Q: The target is thiamine-phosphate synthase: MSFKFPRVYPILDASFLPASGRRAFLHDLGSALADAGVTLLEYRNKFGSDAEIRADAEALRAAMPEEQVKLILDDRADLVEGVGFDGVHVDAGDVPVREARRVVGSGRLVGTYAGGETLLPGVLDEPANYFAIGPVFSTTTKQTEKRPIGVEGVRRLRTQAGPEVVLTAAAGITLESAPRVIEAGATTVAAAAAIFTADDPAAEVRRWLQRLAEI

The starting nanobody, numbered sequentially along its chain, is: QVQLVESGGGLVQAGDSLRLSCAASGRTDGIAPMAWFRQAPGKEREFVAAITWIGDTLYYADSVRGRFTISKDNAKNTVNLRMNSLKSEDTAIYYCAARDYDDSYSSSSSEDDFYWGQGTQVTVSS

Modelled complex:
């Protein structure tokens, strides 16, 4: 049975997690997110040890049952099976994507970055299930970042990708802007701080899901 | 036009202490210094220490654990590295790294997630 990609893809970066009481925090947060209707979530930890990543991932898995939520691990394809996750998100490129697919197998999800102003050459032929695009919005004060592509950039990339490709749009998307990003052709919108710095992340993600269901 | 400015480097004797500081300047909306890396001559840049901006979780490389302390000052948008019991092998250019803490990109490569300072030299004589 194929997985239906939701409208909202929360990105839980370890930077949002407390220094202590972390297991209990993740159990409560994961349970609340699942109850709010989250069906796809990424866990990302750039600096954590293997032990920290495994502990966080196991806490999330316990709170978010696999029959209810697909859990995606950032980068670490090698840890996916051991922590009971459903897939991995990896850097763009034929070698990283093919290696991730080999490690996680045909039954798990693989995601990768597919481009911003234009699609990366050959990226849609890689064995991934979803393709991230962006940045859609971001601060305009950054001199070294890629330029935001906006709603029209999403529309352009949808045209280039065709109607069947799962496009996950990321960066700078708010509850107010998300509907136009979906209408422009994104399958899914990804968000990190917009959800996880809210006073109640589960209530916030519920608002996103409800708002995007009205489209 | 984000600029990361490291300061506090210099020449010291083995066993001495130094304090490095990194401040973000220019238009810094959503950008916070959060990590230190270092690069010795002829070697790859290596991780030293990081602090998460919201959760205050501390990370250290094994080679500096117990000797170095990372901290941040939210009001000044700075990150500091106190380096105690310095050894000759700590000699390196120390780089500040910053990240957009308000918006994380799942669409970006991991290397594109950081802004880098120009570095400050630390030299530890035996």
């Amino acid at each position: 049975m194929s997985f239906k990609f939701p409208r909202v893809y929360p990105i839980l970066d370890a930077s949002f997690l407390p220094a202590s009481g972390r297991r209990a925090f993740l159990h409560d947060l994961g349970s609340a997110l699942a109850d709010a209707g989250v069906t796809l979530l990424e866990y990302r930890n750039k600096f954590g040890s293997d032990a920290e990543i495994r502990a966080d991932a196991e806490a999330l898995r316990a709170a978010m049952p696999e029959e209810q939520v697909k859990l995606i691990l950032d980068d670490r394809a090698d840890l996916v099976e051991g922590v009971g996750f459903d897939g991995v998100h990896v850097d763009a490129g034929d070698v990283p994507v093919r290696e991730a697919r080999r490690v996680v197998g045909s039954g798990r999800l693989v995601g990768t970055y597919a481009g911003g102003e234009t699609l990366l050459p050959g990226v849609l032929d890689e064995p991934a299930n979803y393709f991230a695009i962006g940045p859609v919005f971001s601060t305009t004060t950054k001199q070294t970042e890629k330029r935001p592509i906006g709603v029209e950039g999403v529309r352009r990339l949808r045209t280039q990708a065709g109607p069947e490709v799962v496009l996950t749009a990321a960066a700078g998307i708010t509850l107010e802007s998300a509907p136009r990003v979906i209408e422009a052709g994104a399958t899914t919108v990804a968000a990190a701080a917009a959800i996880f710095t809210a006073d109640d992340p589960a209530a916030e993600v519920r608002r996103w899901l409800q708002r995007l269901a009205e489209i | 036009q984000v600029q990361l400015v490291e300061s506090g480097g210099g020449l010291v004797q083995a066993g001495d202490s130094l304090r490095l500081s990194c401040a973000a300047s220019g238009r810094t909306d959503g950008i916070a210094p959060m990590a230190w890396f270092r690069q010795a001559p002829g070697k790859e840049r290596e991780f030293v220490a990081a602090i998460t901006w919201i959760g205050d979780t501390l990370y250290y490389a094994d080679s500096v654990r117990g000797r170095f302390t990372i901290s941040k000052d939210n009001a000044k948008n700075t990150v500091n590295l106190r380096m105690n019991s310095l050894k000759s092998e700590d000699t390196a250019i120390y780089y500040c790294a910053a990240r957009d803490y308000d918006d994380s990109y799942s669409s970006s490569s991991s290397e594109d997630d950081f802004y880098w300072g120009q570095g400050t030299q630390v030299t530890v004589s035996s």

A: All structures and binding effects here are computed predictions, not experimental measurements.

Q: The first variant has I54L in CDR2 and S109G in CDR3. I54 packs against target F16, and S109 grazes target D91. True or false: it is predicted to bind less tightly than the starting design.

A: True, less tightly. L54 still meets target F16, and G109 brushes target K46. Leucine's different branching or glycine's flexibility could be responsible, but the contacts do not settle it.

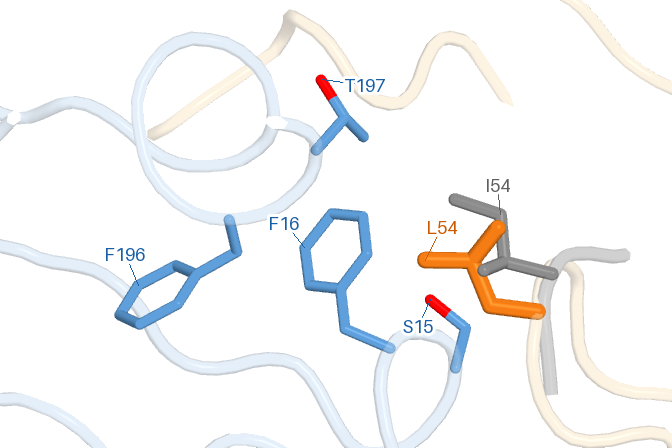
I54L near target S15 and F16, with the old side chain gray, the new one orange and target residues blue. In every panel, a dashed line is a polar contact in that particular model; a bond that most other predictions lack is treated as absent in the text.

Q: In CDR3, S104 lightly touches target R44 and A192. How does S104V look for binding?

A: Unremarkable, with predicted binding about unchanged. Valine comes near more of the target, including I11, A170 and A171, but apparently too loosely to help.

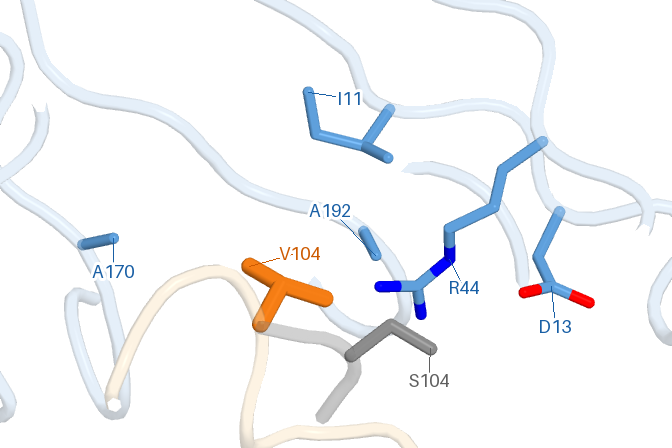
S104V among target I11, R44, A170 and A192.

Q: Nearby, S106 skims target R44 and H89. Does the nanobody bind better with S106G?

A: No, about the same in the prediction. Glycine makes faint contact with target Y113, G134 and K146. The serine side chain seems to contribute little.

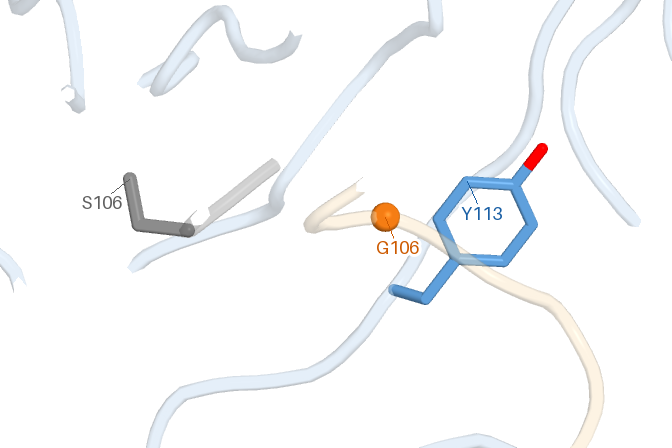
S106G beside target Y113, with the old binder laid onto the new pose.

Q: Suppose someone swaps in R27Y and D29L in CDR1 and T57M in CDR2. R27 has no steady contact, D29 grazes target T139, and T57 brushes target L17 to A19, R22 and E52. Would that be an upgrade?

A: No, a predicted downgrade. M57 packs on target A19, but Y27 and L29 find no lasting partner. Despite some gains elsewhere, binder M34 loses target F47 and binder Y105 loses target P135. These losses may matter, though no single substitution can be blamed.

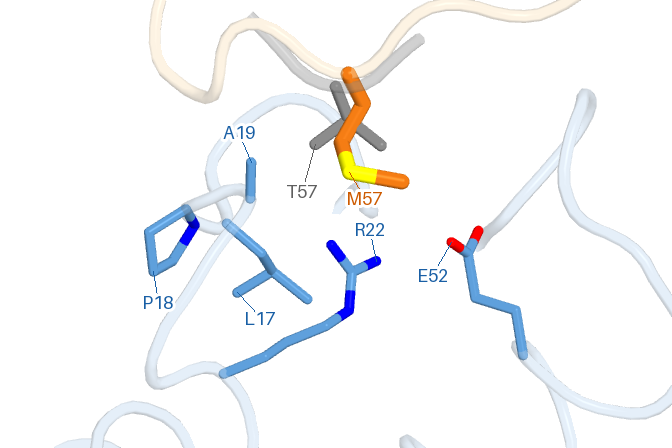
T57M near target P18, A19, R22 and E52.

Q: Next come G55M and Y59K in CDR2, with S104N. G55 makes backbone hydrogen bonds to target S15 and A19. Y59 packs on target F47, G48 and E52 and hydrogen-bonds to E52, while S104 has only its light contacts. True or false: predicted binding is weaker than for the starting design.

A: True, far weaker, and the model cannot place the nanobody reliably. Losing the tyrosine ring or disturbing the backbone at 55 might contribute, but the substitutions cannot be separated.

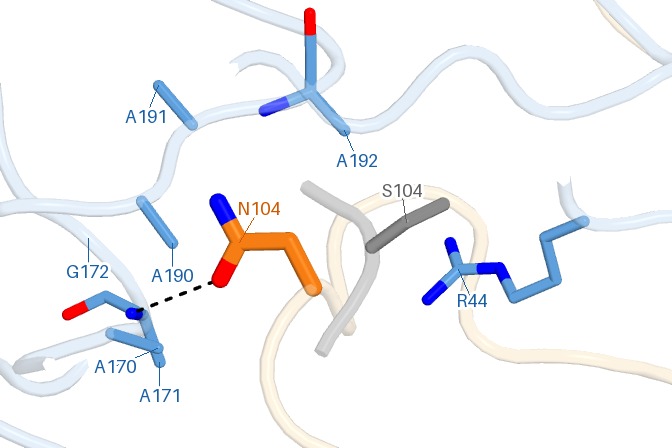
S104N near target R44, A170, A171 and A192.

Q: Neither P33 in CDR1 nor S110 in CDR3 holds a steady target contact. How does P33A with S110R look?

A: Promising: predicted binding improves, making this the best design so far. A33 just reaches target F47, and R110 target K46. The pose shifts, binder Y101 gains a backbone hydrogen bond to target R44, and binder M34 leaves target F47. The benefit may come from this reseating, and could stem from either substitution.

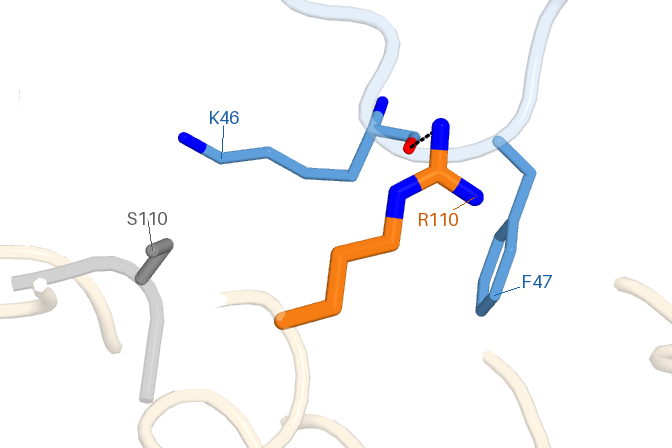
S110R near target K46 and F47, with the old binder laid onto the new pose.

Q: In this design, S106 hydrogen-bonds to target K146. Does the nanobody bind better with S106L?

A: Yes, better in the prediction, and L106 is kept. It packs against target Y113, A132, I133, G134, P135 and A170. Binder Y105 also gains packing on target Y130 and T168 and a backbone hydrogen bond to target H89. Leucine probably fills a largely nonpolar hollow that serine and glycine are too small to occupy.

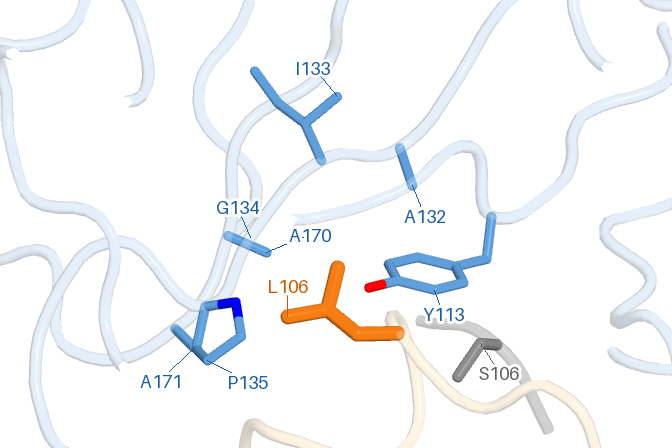
S106L among target Y113, A132, P135 and A170, with the old binder laid onto the new pose.

Q: Suppose D29M, Y59R and the CDR3 substitution D113W go in together. D29 now rests on target T140, Y59 still holds target F47, G48 and E52, and D113 forms a salt bridge with target K46. Is that an upgrade?

A: No, a large predicted downgrade, with no trustworthy bound arrangement. Tryptophan cannot keep the salt bridge, and a flexible, positive side chain again replaces the ring at 59. Both are plausible causes, but neither is isolated.

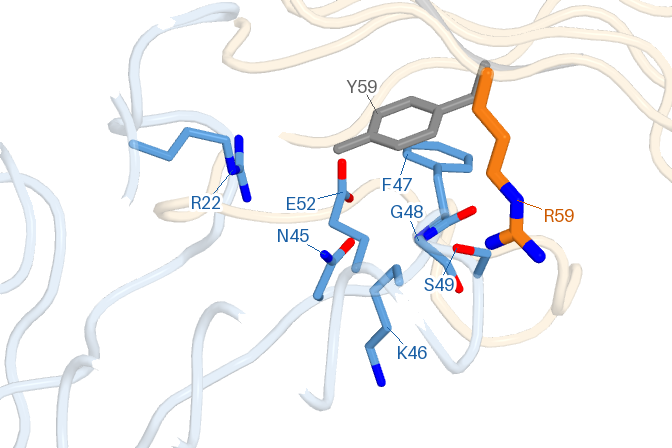
Y59R near target F47, G48 and E52, with the variant laid onto the earlier design's pose.

Q: Now consider D100Q, L106I and S108N, all in CDR3. D100 hydrogen-bonds to target T141, L106 fills its hollow, and S108 grazes target D91, A92 and K146. True or false: this variant is expected to bind less tightly than the best design so far.

A: True. Q100 hydrogen-bonds to target T140 instead, and N108 to target A92 and K146, but I106 packs only on target Y113, G134 and P135. Binder Y105 loses its bond to target H89, and binder D112 its salt bridge to target K146. Isoleucine, branching closer to the backbone, may fit the hollow less well, though the other substitutions could share the blame.

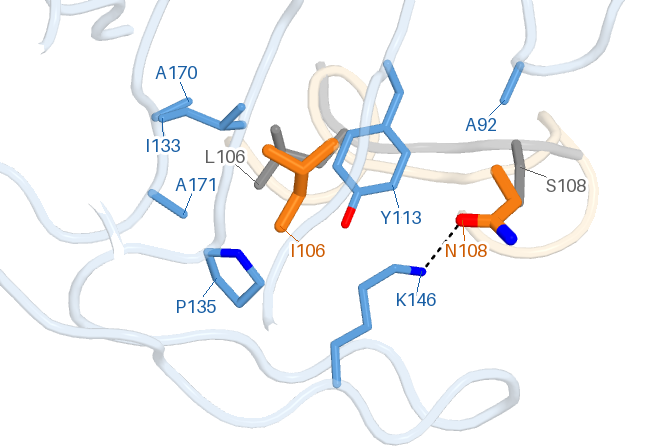
L106I and S108N near target A92, Y113, P135 and K146.

Q: Y105 in CDR3 packs against target Y9, I11, H89, Y130, A132, T168, A170 and A190, and hydrogen-bonds to H89 and T168. How does Y105A look?

A: Poor; predicted binding deteriorates. Alanine keeps only the backbone bond to target H89, and binder L106 loses target A132. A methyl group probably leaves this pocket among the target's strands underfilled.

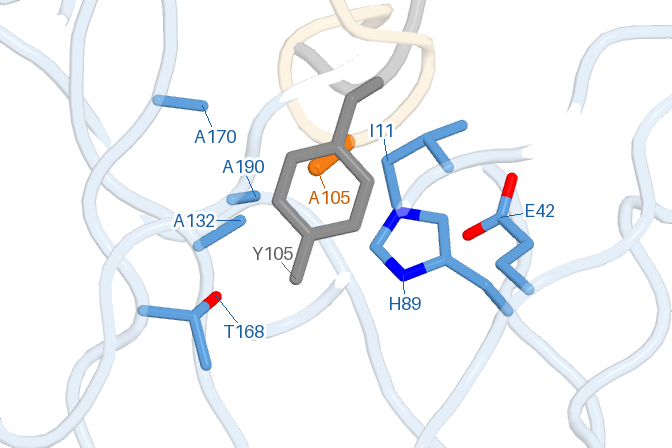
Y105A among target I11, H89, T168 and A190.

Q: At the end of CDR3, F114 packs on target F47, and Y115 on target T141 and K142. Does the nanobody bind better with F114N and Y115D?

A: No, the prediction is worse. N114 has no stable contact, D115 keeps only target T141, and binder Y105 and D112 lose contacts too. The smaller, polar side chains likely cover these target loops less well than the rings do.

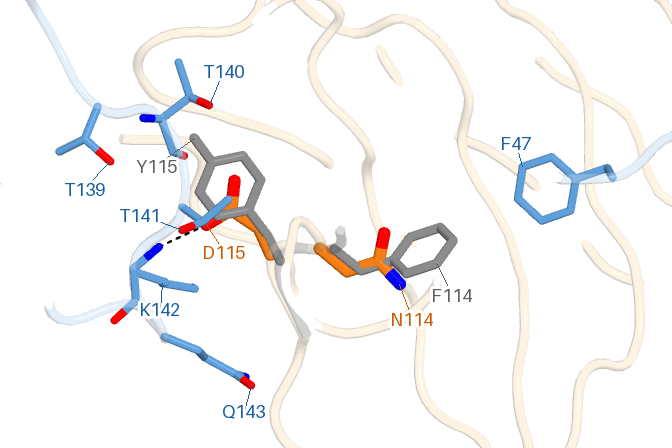
F114N and Y115D near target F47, T141 and K142.

Q: Suppose someone swaps in S108E alone, where serine only brushes target D91, A92 and K146. Would that be an upgrade?

A: No, more of a wash in the model. Glutamate packs on target A92, Y113 and L120 and forms a salt bridge with target K146. The cost of shedding water from its charge may cancel those gains.

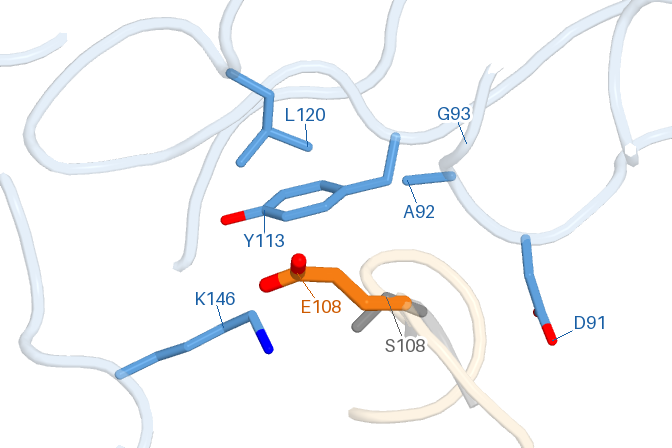
S108E near target A92, Y113, L120 and K146.

Q: Take R99Y, D102E and D103S in CDR3. R99 forms a salt bridge with target D13 and packs on target K46, but sits near positive target R44. D102 grazes target A171 and its surroundings, and D103 target T139 and K142. True or false: predicted binding is weaker than for the best design so far.

A: False; it is tighter, and all three are carried forward. Y99 hydrogen-bonds to target D13 and R44 and packs on D13 and K46. E102 reaches the backbone of target A171 with a hydrogen bond, while S103 just brushes target T141. Neutral tyrosine may suit this mix of charges better than arginine, but the credit belongs to the set.

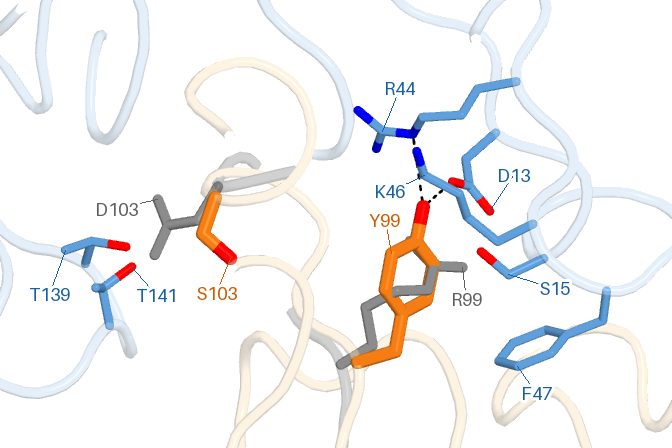
R99Y and D103S near target D13, R44, K46 and T141.

Q: Y101 in CDR3 packs on target F16 and A193, S104 now packs on target R44 and hydrogen-bonds to target K46, and Y105 fills its pocket. How does Y101W with S104D and Y105L look?

A: Unremarkable, with little predicted change, so it is not kept. W101 adds contacts with target D13 and S15. D104 forms salt bridges with target R44 and K46 but lies near negative target E42 and D74. L105 retains only target I11, H89 and A170. Gains and losses may balance, with leucine partly filling the pocket.

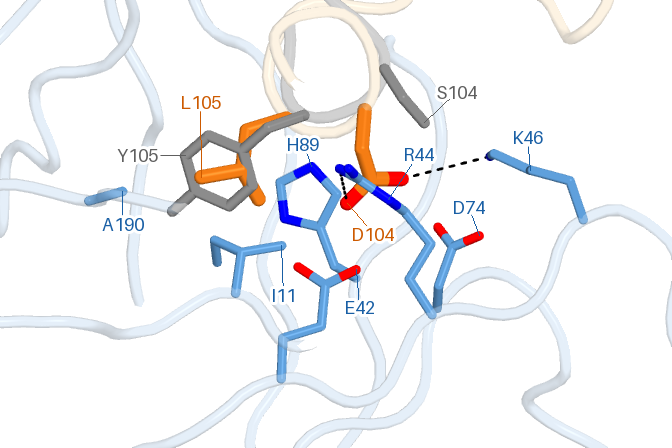
Y105L and S104D near target I11, E42, R44, K46 and H89.

Q: D112 in CDR3 forms a salt bridge with target K146 and lies near negative target E145. Does the nanobody bind better with D112E?

A: No, it is modelled as about the same. Glutamate keeps the bridge and avoids target E145, but binder L106 and Y115 lose some contacts, perhaps offsetting that relief.

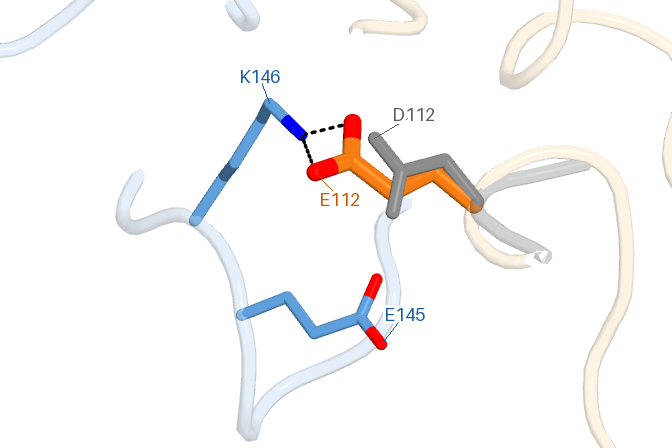
D112E beside target E145 and K146.

Q: Suppose Y59H replaces the tyrosine that contacts target F47, G48 and E52. Is that an upgrade?

A: No, the prediction is roughly even. Histidine keeps that packing and the hydrogen bond to target E52, suggesting that another polar ring can do the job.

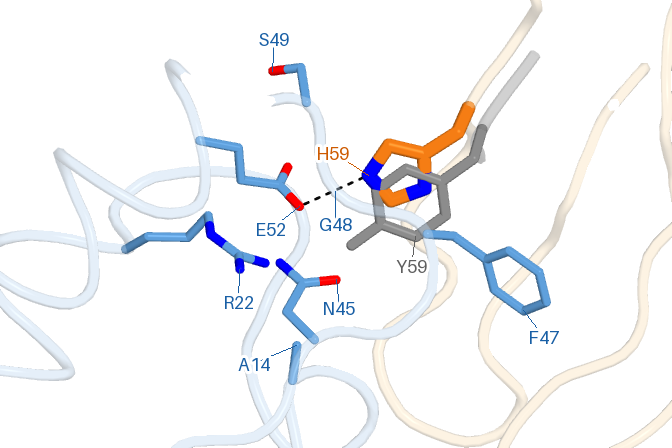
Y59H near target F47, G48 and E52.

Q: Consider R27T, G55W and Y99N. R27 now contacts target T139 and T140, G55 bonds to the backbone of target S15 and A19, and Y99 engages target D13, R44 and K46. True or false: this variant is predicted to bind less tightly than the best design so far.

A: False; binding is roughly equal. T27 loses contact and N99 only skims target K46 and F47, but W55 packs on target F16, L17 and P18 and hydrogen-bonds to the F16 backbone. That may make up for the losses, and it suggests that position 55 need not be glycine.

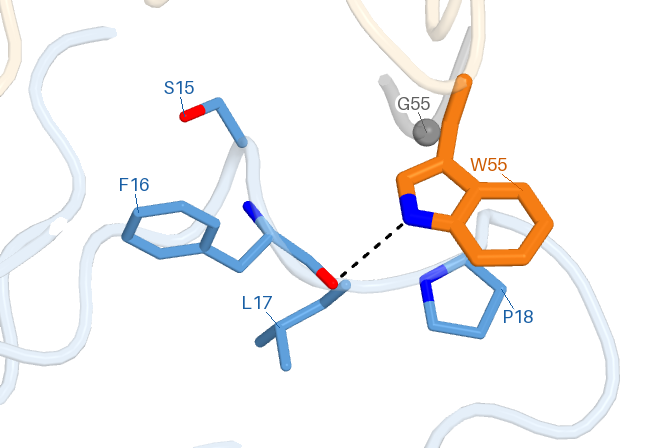
G55W beside target S15, F16, L17 and P18.

Q: Which design is best overall?

A: The one combining P33A, S110R, S106L, R99Y, D102E and D103S. It is predicted to bind far better than the start, with a confidently modelled interface: QVQLVESGGGLVQAGDSLRLSCAASGRTDGIAAMAWFRQAPGKEREFVAAITWIGDTLYYADSVRGRFTISKDNAKNTVNLRMNSLKSEDTAIYYCAAYDYESSYLSSSREDDFYWGQGTQVTVSS

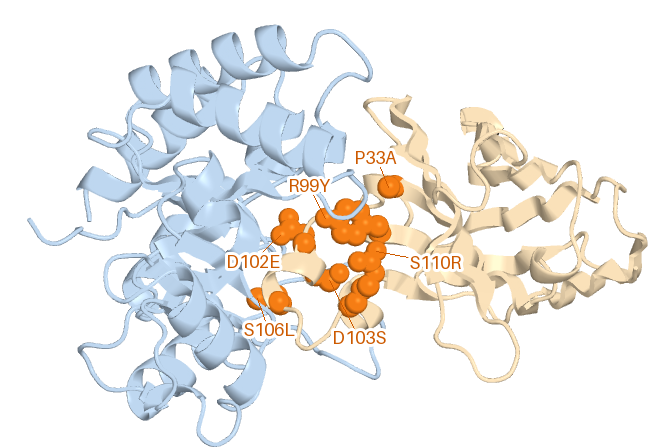
The final complex, with the target pale blue, the binder pale orange and side chains that differ from the start as orange spheres.

Q: What does this target want from a binder?

A: The predictions favor a CDR3 that fills two neighboring pockets: a large side chain such as tyrosine at binder 105, against target I11, H89 and A170, and leucine at 106, against target Y113 and P135. The evidence is clearest here, since single substitutions isolate both positions.

They also favor rings against the target's loops: tyrosine or histidine at binder 59 and phenylalanine at 114 around target F47, and tyrosine at 115 along target T140 to K142. In the best design, neutral binder Y99 sits between target D13 and R44, and acidic binder residues 112 and 113 pair with target K146 and K46.

The predictions argue against tiny side chains at binder 105 and 106. More tentatively, since these come from combined substitutions, they discourage lysine or arginine at 59, losing the acid at 113, and small polar residues at 114 and 115. Extra salt bridges, as at 104 and 108, bring no clear predicted gain.